# Redesigning a minibinder for FliT

The target is the flagellar protein FliT from Chromatiales.

Target sequence: MRIRHQKPGRHRAGLPKVPSSACLRAPTVGDVIALSQAMIQSARANDWDAVQLLQQQREGGIQSLFAKIEPDDREILAQAMQQVLDYDRVLVTLTEEYRADLSRQHKHLRTGRKAASAYVSL

Starting binder: VSRSRLSLRELEEELERALARFRRILAEPDDEDARERREAARAEVLDVALDFIVKSKSRGQPRAATAAFLQVLRALRPQ

Predicted starting complex, target first:
Amino acid sequence: MRIRHQKPGRHRAGLPKVPSSACLRAPTVGDVIALSQAMIQSARANDWDAVQLLQQQREGGIQSLFAKIEPDDREILAQAMQQVLDYDRVLVTLTEEYRADLSRQHKHLRTGRKAASAYVSL
Amino acid sequence: VSRSRLSLRELEEELERALARFRRILAEPDDEDARERREAARAEVLDVALDFIVKSKSRGQPRAATAAFLQVLRALRPQ
């Protein structure tokens, strides 16, 4: 029995995933999530300059979100915060992997300086 | 639950303590339990931050709520 989650229109019509006029009080949640997804795509492409620019845009969206959400929207706020922080956790992992790759490359280049193969200066 | 009785100032102090603990745990050596310790510290920061944010907004201080969330985001990112 699935009484914990009542999802009347999740799989039917009426409400797109981005809120329509029926969910006007949280229109910026979708913007913040879309920016977070774009940041992850840019990080996976090793475009950390784009990640930085998108983060600036996301901070503006977060400011708008907090200005518009009423205190009695605690559950919406908690879910939005958790989603943003979950995306940031992915970003942290990608950053750590990138730094680890850079460290291995620097050790390889230093170790192979005596060997010409480390200078793949093609 | 116990944080619901705290004042806004006490919640702010709790958030600062949670952030300080998280930073210390992040600096600890990577061992088999490091990931679990970091996850627990992260969860504590989120839990305290949410309580502070909700109380800040209910007390008419939405700027404090916004600043706290941005502080948490910056603290949970690498550098």

All structures and binding effects here are computed predictions, and experiments might show something different.

## E39V

What's the verdict on E39V, in the binder's second helix?

Result: Unfavourable, with weaker predicted binding. Binder Glu39 forms a salt bridge with target Arg89, which valine cannot do, and the variant has no reliable placement on FliT. The starting design remains the reference, the best binder so far and the basis for the next variant.

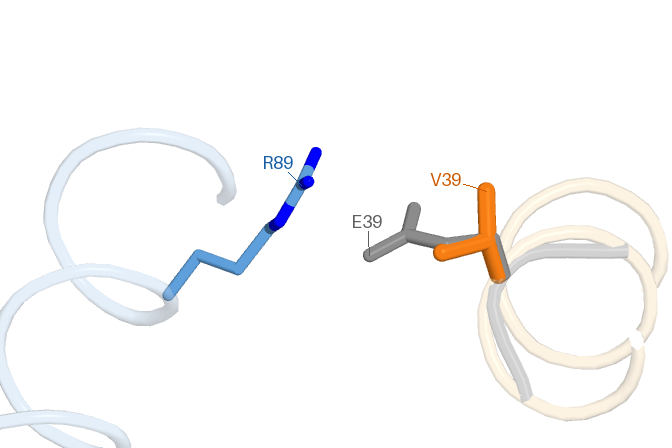
E39V overlaid on the reference pose, with the old side chain gray, the new one orange and target Arg89 blue. Dashes in these pictures mark polar contacts in a single prediction; the description keeps to bonds found in a majority of the models.

## D47E and V54F

After D47E and V54F in helix 2, does the binder hold FliT more or less tightly?

Result: More tightly, the prediction suggests. Asp47 has no steady partner, whereas the longer Glu47 reaches target Arg74 for a salt bridge. Val54 touches only that arginine, while Phe54 also meets target Glu70, Pro71 and Leu77. Either substitution could be responsible, and both enter the reference.

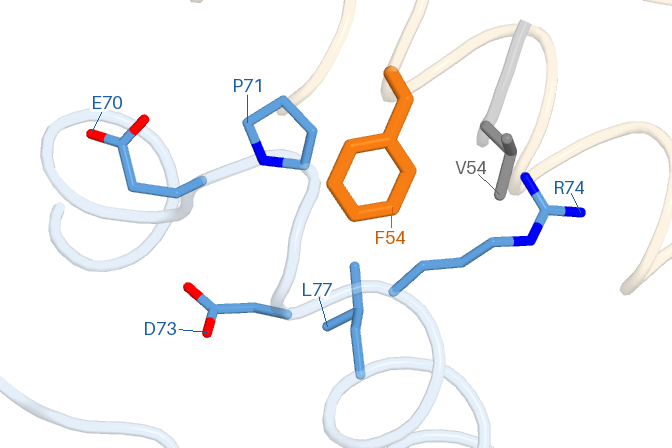
V54F beside target Glu70, Pro71, Arg74 and Leu77.

## L76V

Suppose L76V is introduced in helix 3. Is binding predicted to drop?

Result: No, it is predicted to rise sharply. Leu76 rests against target Leu85, and Val76 keeps that contact while adding target Asp88 and Arg89. The shorter side chain may let the helices settle closer together. This variant becomes the reference.

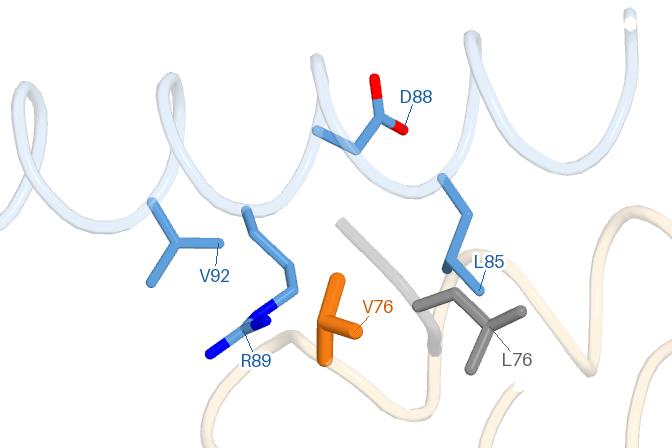
L76V in the new pose, with target Leu85, Asp88 and Arg89.

## F54I

Is there any binding benefit from F54I?

Result: None. It is a large predicted liability. Ile54 keeps target Pro71 and Arg74 but loses Ile69, Glu70 and Leu77. Both side chains are hydrophobic, so the breadth of the ring probably matters.

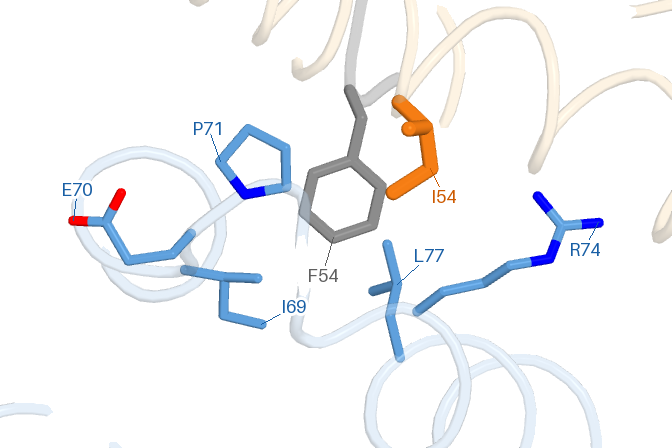
F54I among target Ile69, Glu70, Pro71, Arg74 and Leu77.

## E47L

Is E47L a favourable change?

Result: No, it is predicted to be strongly unfavourable. Glu47 only grazes target Arg74 in the current reference. Leu47 lies against target Arg74 and Ala78, but the binder shifts, and its Leu50 and Ile53 lose target Met81. The new local packing may come at the expense of the overall fit.

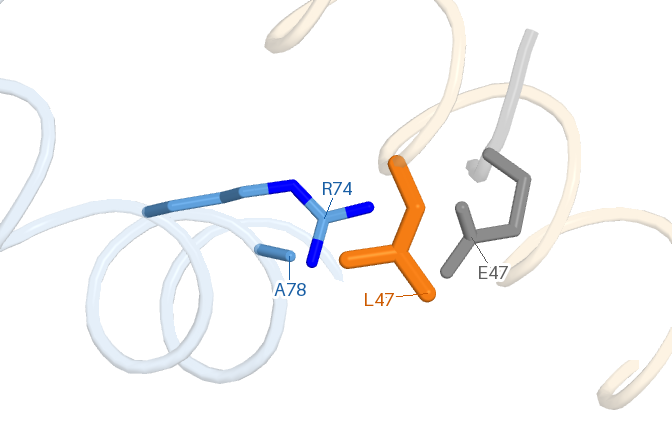
E47L near target Arg74 and Ala78.

## L50D, D51L, F54I and T66H

How do L50D, D51L, F54I and T66H affect recognition of FliT?

Result: Predicted recognition suffers badly, and no dependable complex emerges. In the reference, Leu50 sits against target Leu77, Ala78 and Met81, Asp51 pairs with target Arg74, and Thr66 touches target Gln63. Swapping greasy and charged side chains at 50 and 51 plausibly mismatches both sites, though F54I is already costly alone.

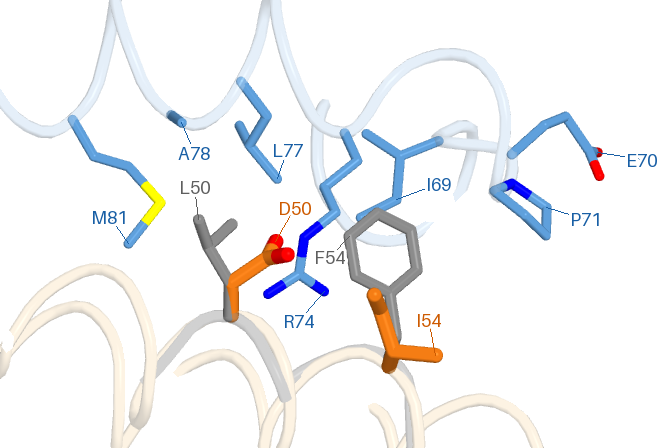
L50D and F54I overlaid on the reference pose, near target Arg74, Leu77 and Met81.

## F54D and T66W

What's the verdict on F54D with T66W?

Result: Unfavourable, with far weaker predicted binding. The variant cannot be placed with confidence. Asp54 puts a small, charged group where the ring lay across target Ile69 and Leu77, and Trp66 may be too bulky beside target Gln63. Their effects cannot be separated.

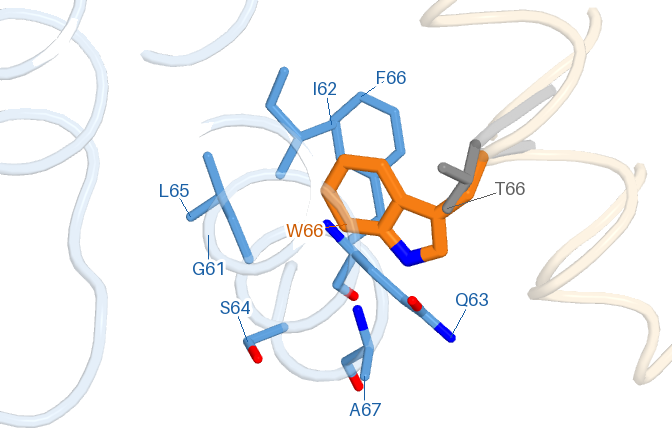
T66W overlaid on the reference pose, near target Ile62, Gln63 and Phe66.

## R42L, F54R, K57L and L73A

After R42L, F54R, K57L and L73A, is binding tighter or looser?

Result: Much looser, by prediction. The binder shifts across the target. Leu42 gives up a salt bridge with target Asp86 and meets Arg89 and Val92 instead, while Arg54 leaves the ring's site to pair with target Glu75. Leu57 contacts target Phe66 and Ile69 without lysine's hydrogen bonds, and Ala73 loses target Val84 and Leu85. The new contacts apparently cannot replace the old ones.

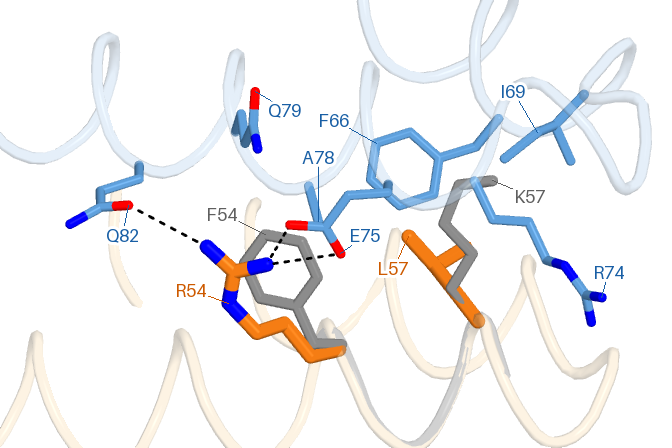
F54R and K57L in the new pose, with target Phe66, Ile69, Glu75 and Gln82.

## L46K

Suppose L46K is introduced in helix 2. Is binding predicted to drop?

Result: Yes, it is predicted to drop steeply. Leu46 nestles against target Met81 and Gln82. Lys46 keeps the former and hydrogen-bonds to the latter, but binder Ile53 loses that methionine. A charge beside this hydrophobic patch may cost more than the hydrogen bond returns.

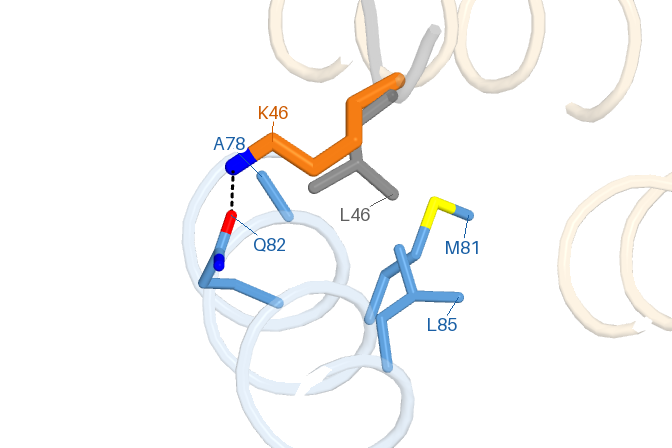
L46K beside target Met81, Gln82 and Leu85.

## R42N, F54Q, V76I and R77F

Is there any benefit from R42N, F54Q, V76I and R77F?

Result: None. The set is a severe predicted liability, with no convincing binding position. It removes Arg42's bridge to target Asp86 and the ring at 54, and alters the helix 3 residues facing target Leu85, Asp88, Arg89 and Val92. Losing the ring is a likely contributor.

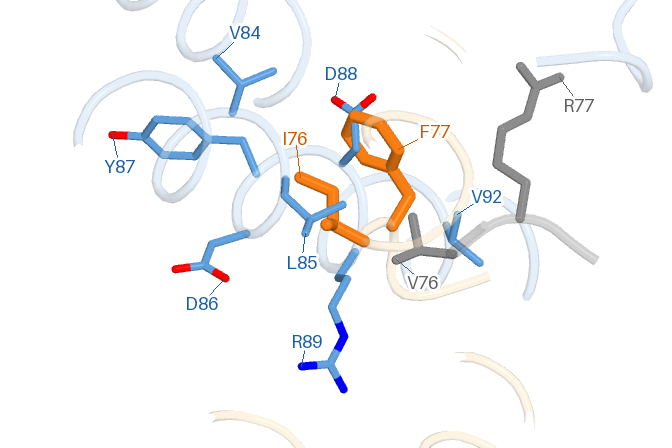
R77F and V76I overlaid on the reference pose, near target Leu85, Asp88, Arg89 and Val92.

## R42E, I53A, F69V and L70I

Are R42E, I53A, F69V and L70I favourable together?

Result: No, they are computed to be unfavourable. Glu42 pairs with target Arg89 but sits near the like-charged Asp86. Ala53 loses target Met81, and Val69 loses target Ile62 and Val84, although binder Ile70 picks up that isoleucine. Thinner hydrophobic packing may outweigh the gains.

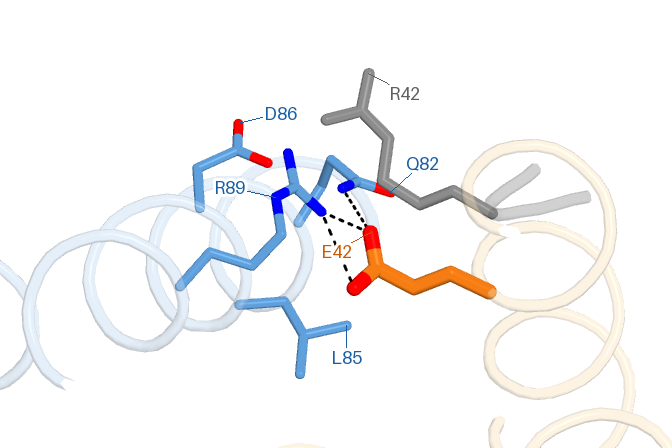
R42E with target Gln82, Leu85, Asp86 and Arg89.

## R42T

How does R42T affect recognition of FliT?

Result: Predicted recognition improves. Arg42 contacts target Gln82 and Leu85 and bridges to Asp86, whereas Thr42 merely brushes target Gln82, Leu85 and Arg89. The contacts do not explain the gain. Thr42 joins the reference.

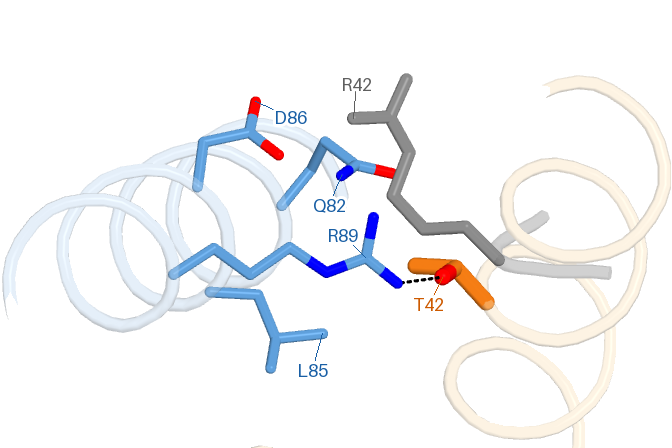
R42T with target Gln82, Leu85, Asp86 and Arg89.

## I53T

What's the verdict on I53T, in helix 2?

Result: Unfavourable, with much weaker modelled binding. Ile53 spans target Phe66 and Met81, but Thr53 reaches only the phenylalanine, and binder Leu50 also loses the methionine. A smaller, polar side chain seems a poor match for this oily surface.

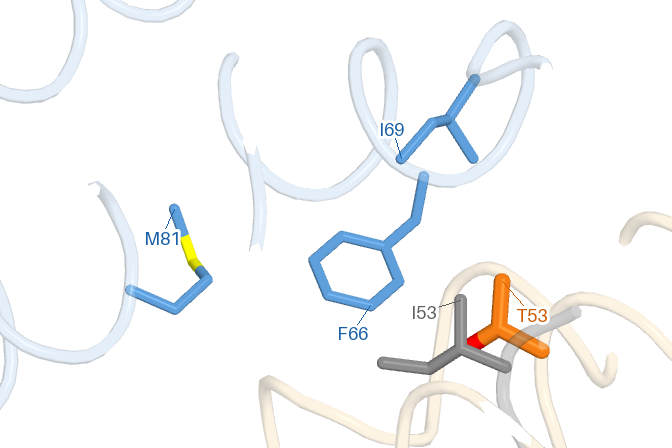
I53T beside target Phe66, Ile69 and Met81.

## L6E

After L6E, does the binder hold on more or less tightly?

Result: Apparently neither, as predicted binding looks unchanged. Position 6 lies in a binder loop, where neither side chain makes lasting contact with FliT. The reference keeps Leu6.

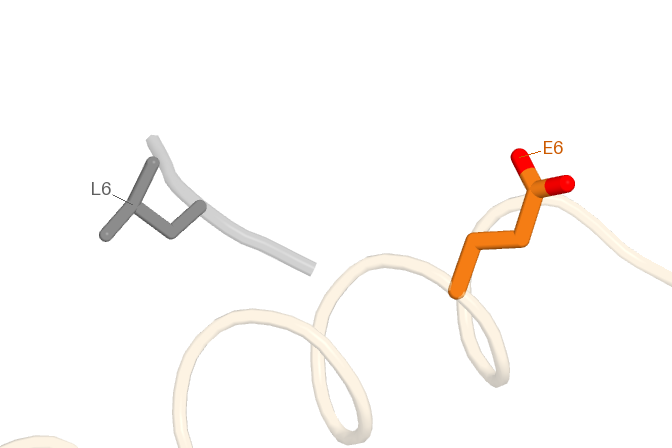
L6E in the new pose, with no target residue close enough to draw.

## V72P

Suppose V72P is introduced in helix 3. Is binding predicted to drop?

Result: Yes, a large drop is predicted, with no settled binding position. Val72 leans on target Leu85. Proline cannot donate a backbone hydrogen bond, so it probably distorts this contact-bearing helix.

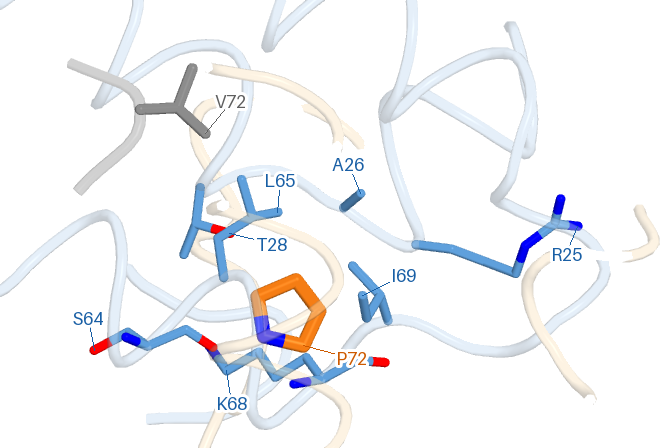
V72P overlaid on the reference pose, with target Ser64, Leu65, Lys68 and Ile69.

## P78H

Is there any binding benefit from P78H?

Result: No predicted benefit, and no harm. Pro78, in the binder's tail, touches target Val92, while His78 finds no regular partner. That contact seems dispensable, and the reference stays as it is.

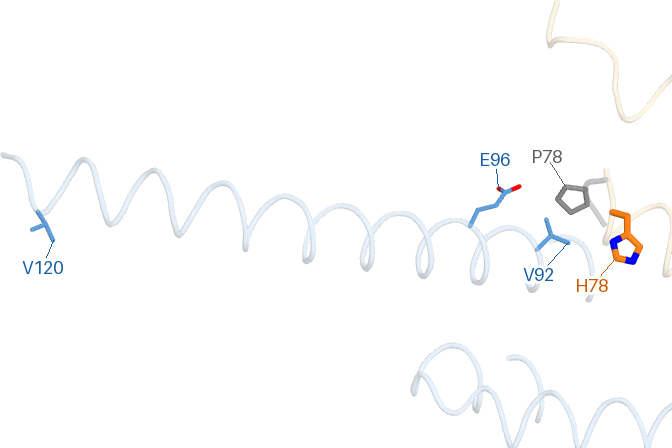
P78H with target Val92, Glu96 and Val120.

## F54Y, K57V, A75V and V76L

Is combining F54Y, K57V, A75V and V76L favourable?

Result: Yes, it is predicted to be favourable. Tyr54 keeps most of the ring's packing and adds hydrogen bonds to the backbone of target Glu70 and Arg74. Val57 gives up lysine's hydrogen bonds but stays against target Phe66 and Ile69. Val75, like the alanine before it, has no steady contact. Leu76 trades packing with target Asp88 and Arg89 for Leu85 and a backbone hydrogen bond to Arg89.

Tyrosine is an appealing explanation, but no substitution is isolated, so this does not show that restoring Leu76 helps. All four enter the reference.

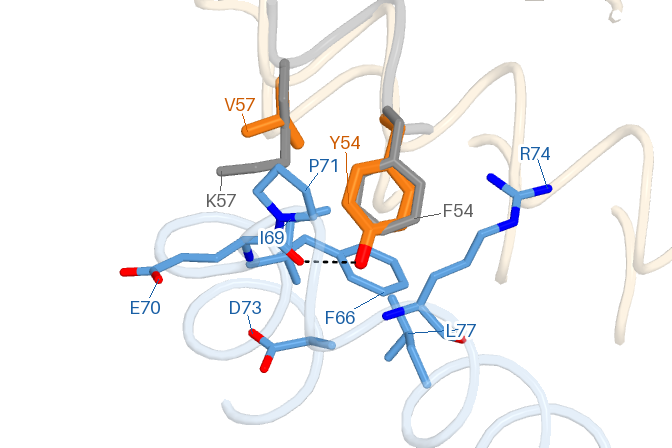
F54Y and K57V with target Phe66, Ile69, Glu70, Arg74 and Leu77.

## D51Q, L70M, R77N and P78L

How do D51Q, L70M, R77N and P78L affect recognition?

Result: Predicted recognition suffers greatly, leaving the binder's placement uncertain. In the reference, Asp51 pairs with target Arg74 and Arg77 with target Asp88, and neutral amides cannot preserve those salt bridges. Changing Leu70, against target Glu59, or Pro78, near target Val92, may also contribute.

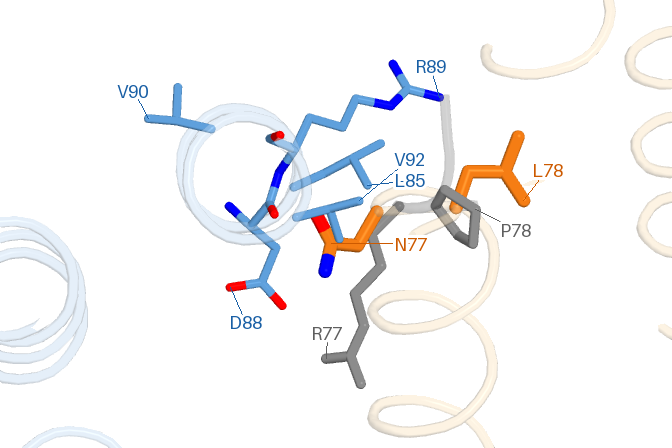
R77N and P78L overlaid on the reference pose, near target Asp88, Arg89 and Val92.

## F22E, Y54K, R63T and A65L

What's the verdict on F22E, Y54K, R63T and A65L?

Result: Unfavourable, with far weaker expected binding and no trustworthy complex. Lys54 removes the aromatic ring, and Leu65 may crowd target Phe66, which alanine already touches. Binder Phe22 and Arg63 only skim target Arg89 and Gln63, respectively, though a new charge in helix 1 could disturb the binder's own fold.

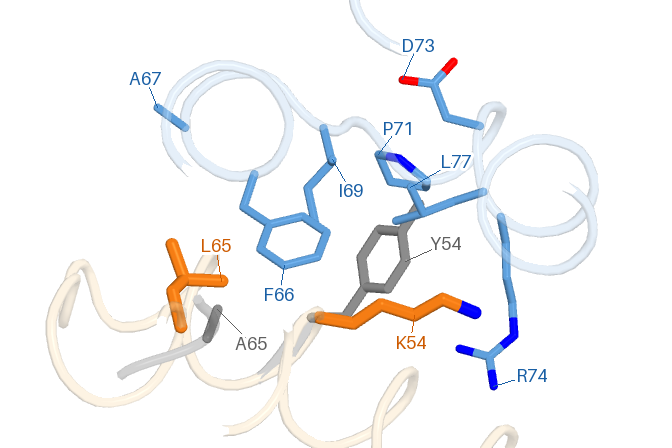
Y54K and A65L overlaid on the reference pose, near target Phe66, Ile69, Arg74 and Leu77.

## What FliT wants from a binder

The best design carries R42T, D47E, V54Y, K57V and A75V, with position 76 back at leucine. It is predicted to bind far better than the start.

Final binder: VSRSRLSLRELEEELERALARFRRILAEPDDEDARERREAATAEVLEVALDFIYKSVSRGQPRAATAAFLQVLRVLRPQ

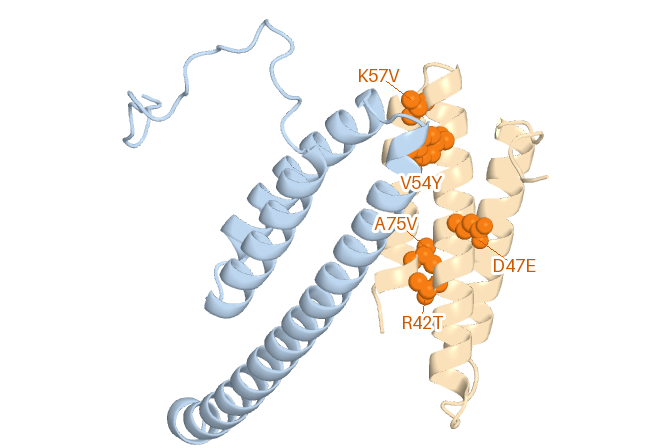
The whole complex, with FliT pale blue, the binder pale orange and side chains that differ from the start as orange spheres.

The predictions favour an aromatic ring at binder position 54, lying across target Ile69, Glu70, Arg74 and Leu77. Phenylalanine far outperforms isoleucine there, and the best design's tyrosine also hydrogen-bonds to the target backbone.

They also favour hydrophobic side chains along binder helices 2 and 3. Leu46, Leu50, Ile53, Phe69 and Leu73 cover a target surface that includes Phe66, Leu77, Met81, Val84 and Leu85. Single substitutions support Leu46 and Ile53, while the others rest on contacts and combined changes. Around this core, the favoured designs keep binder Glu39 and Glu47, and the best pairs Asp51 with target Arg74 and Arg77 with target Asp88. Threonine is preferred to arginine at binder position 42. Valine beats leucine at 76 when changed alone, although leucine serves in the best combination.

The predictions argue against losing the ring at 54, putting lysine at 46 or leucine at 47, making 53 small and polar, or placing proline at 72 within helix 3. An added contact does not guarantee better predicted binding, especially when the surrounding hydrophobic packing gives way.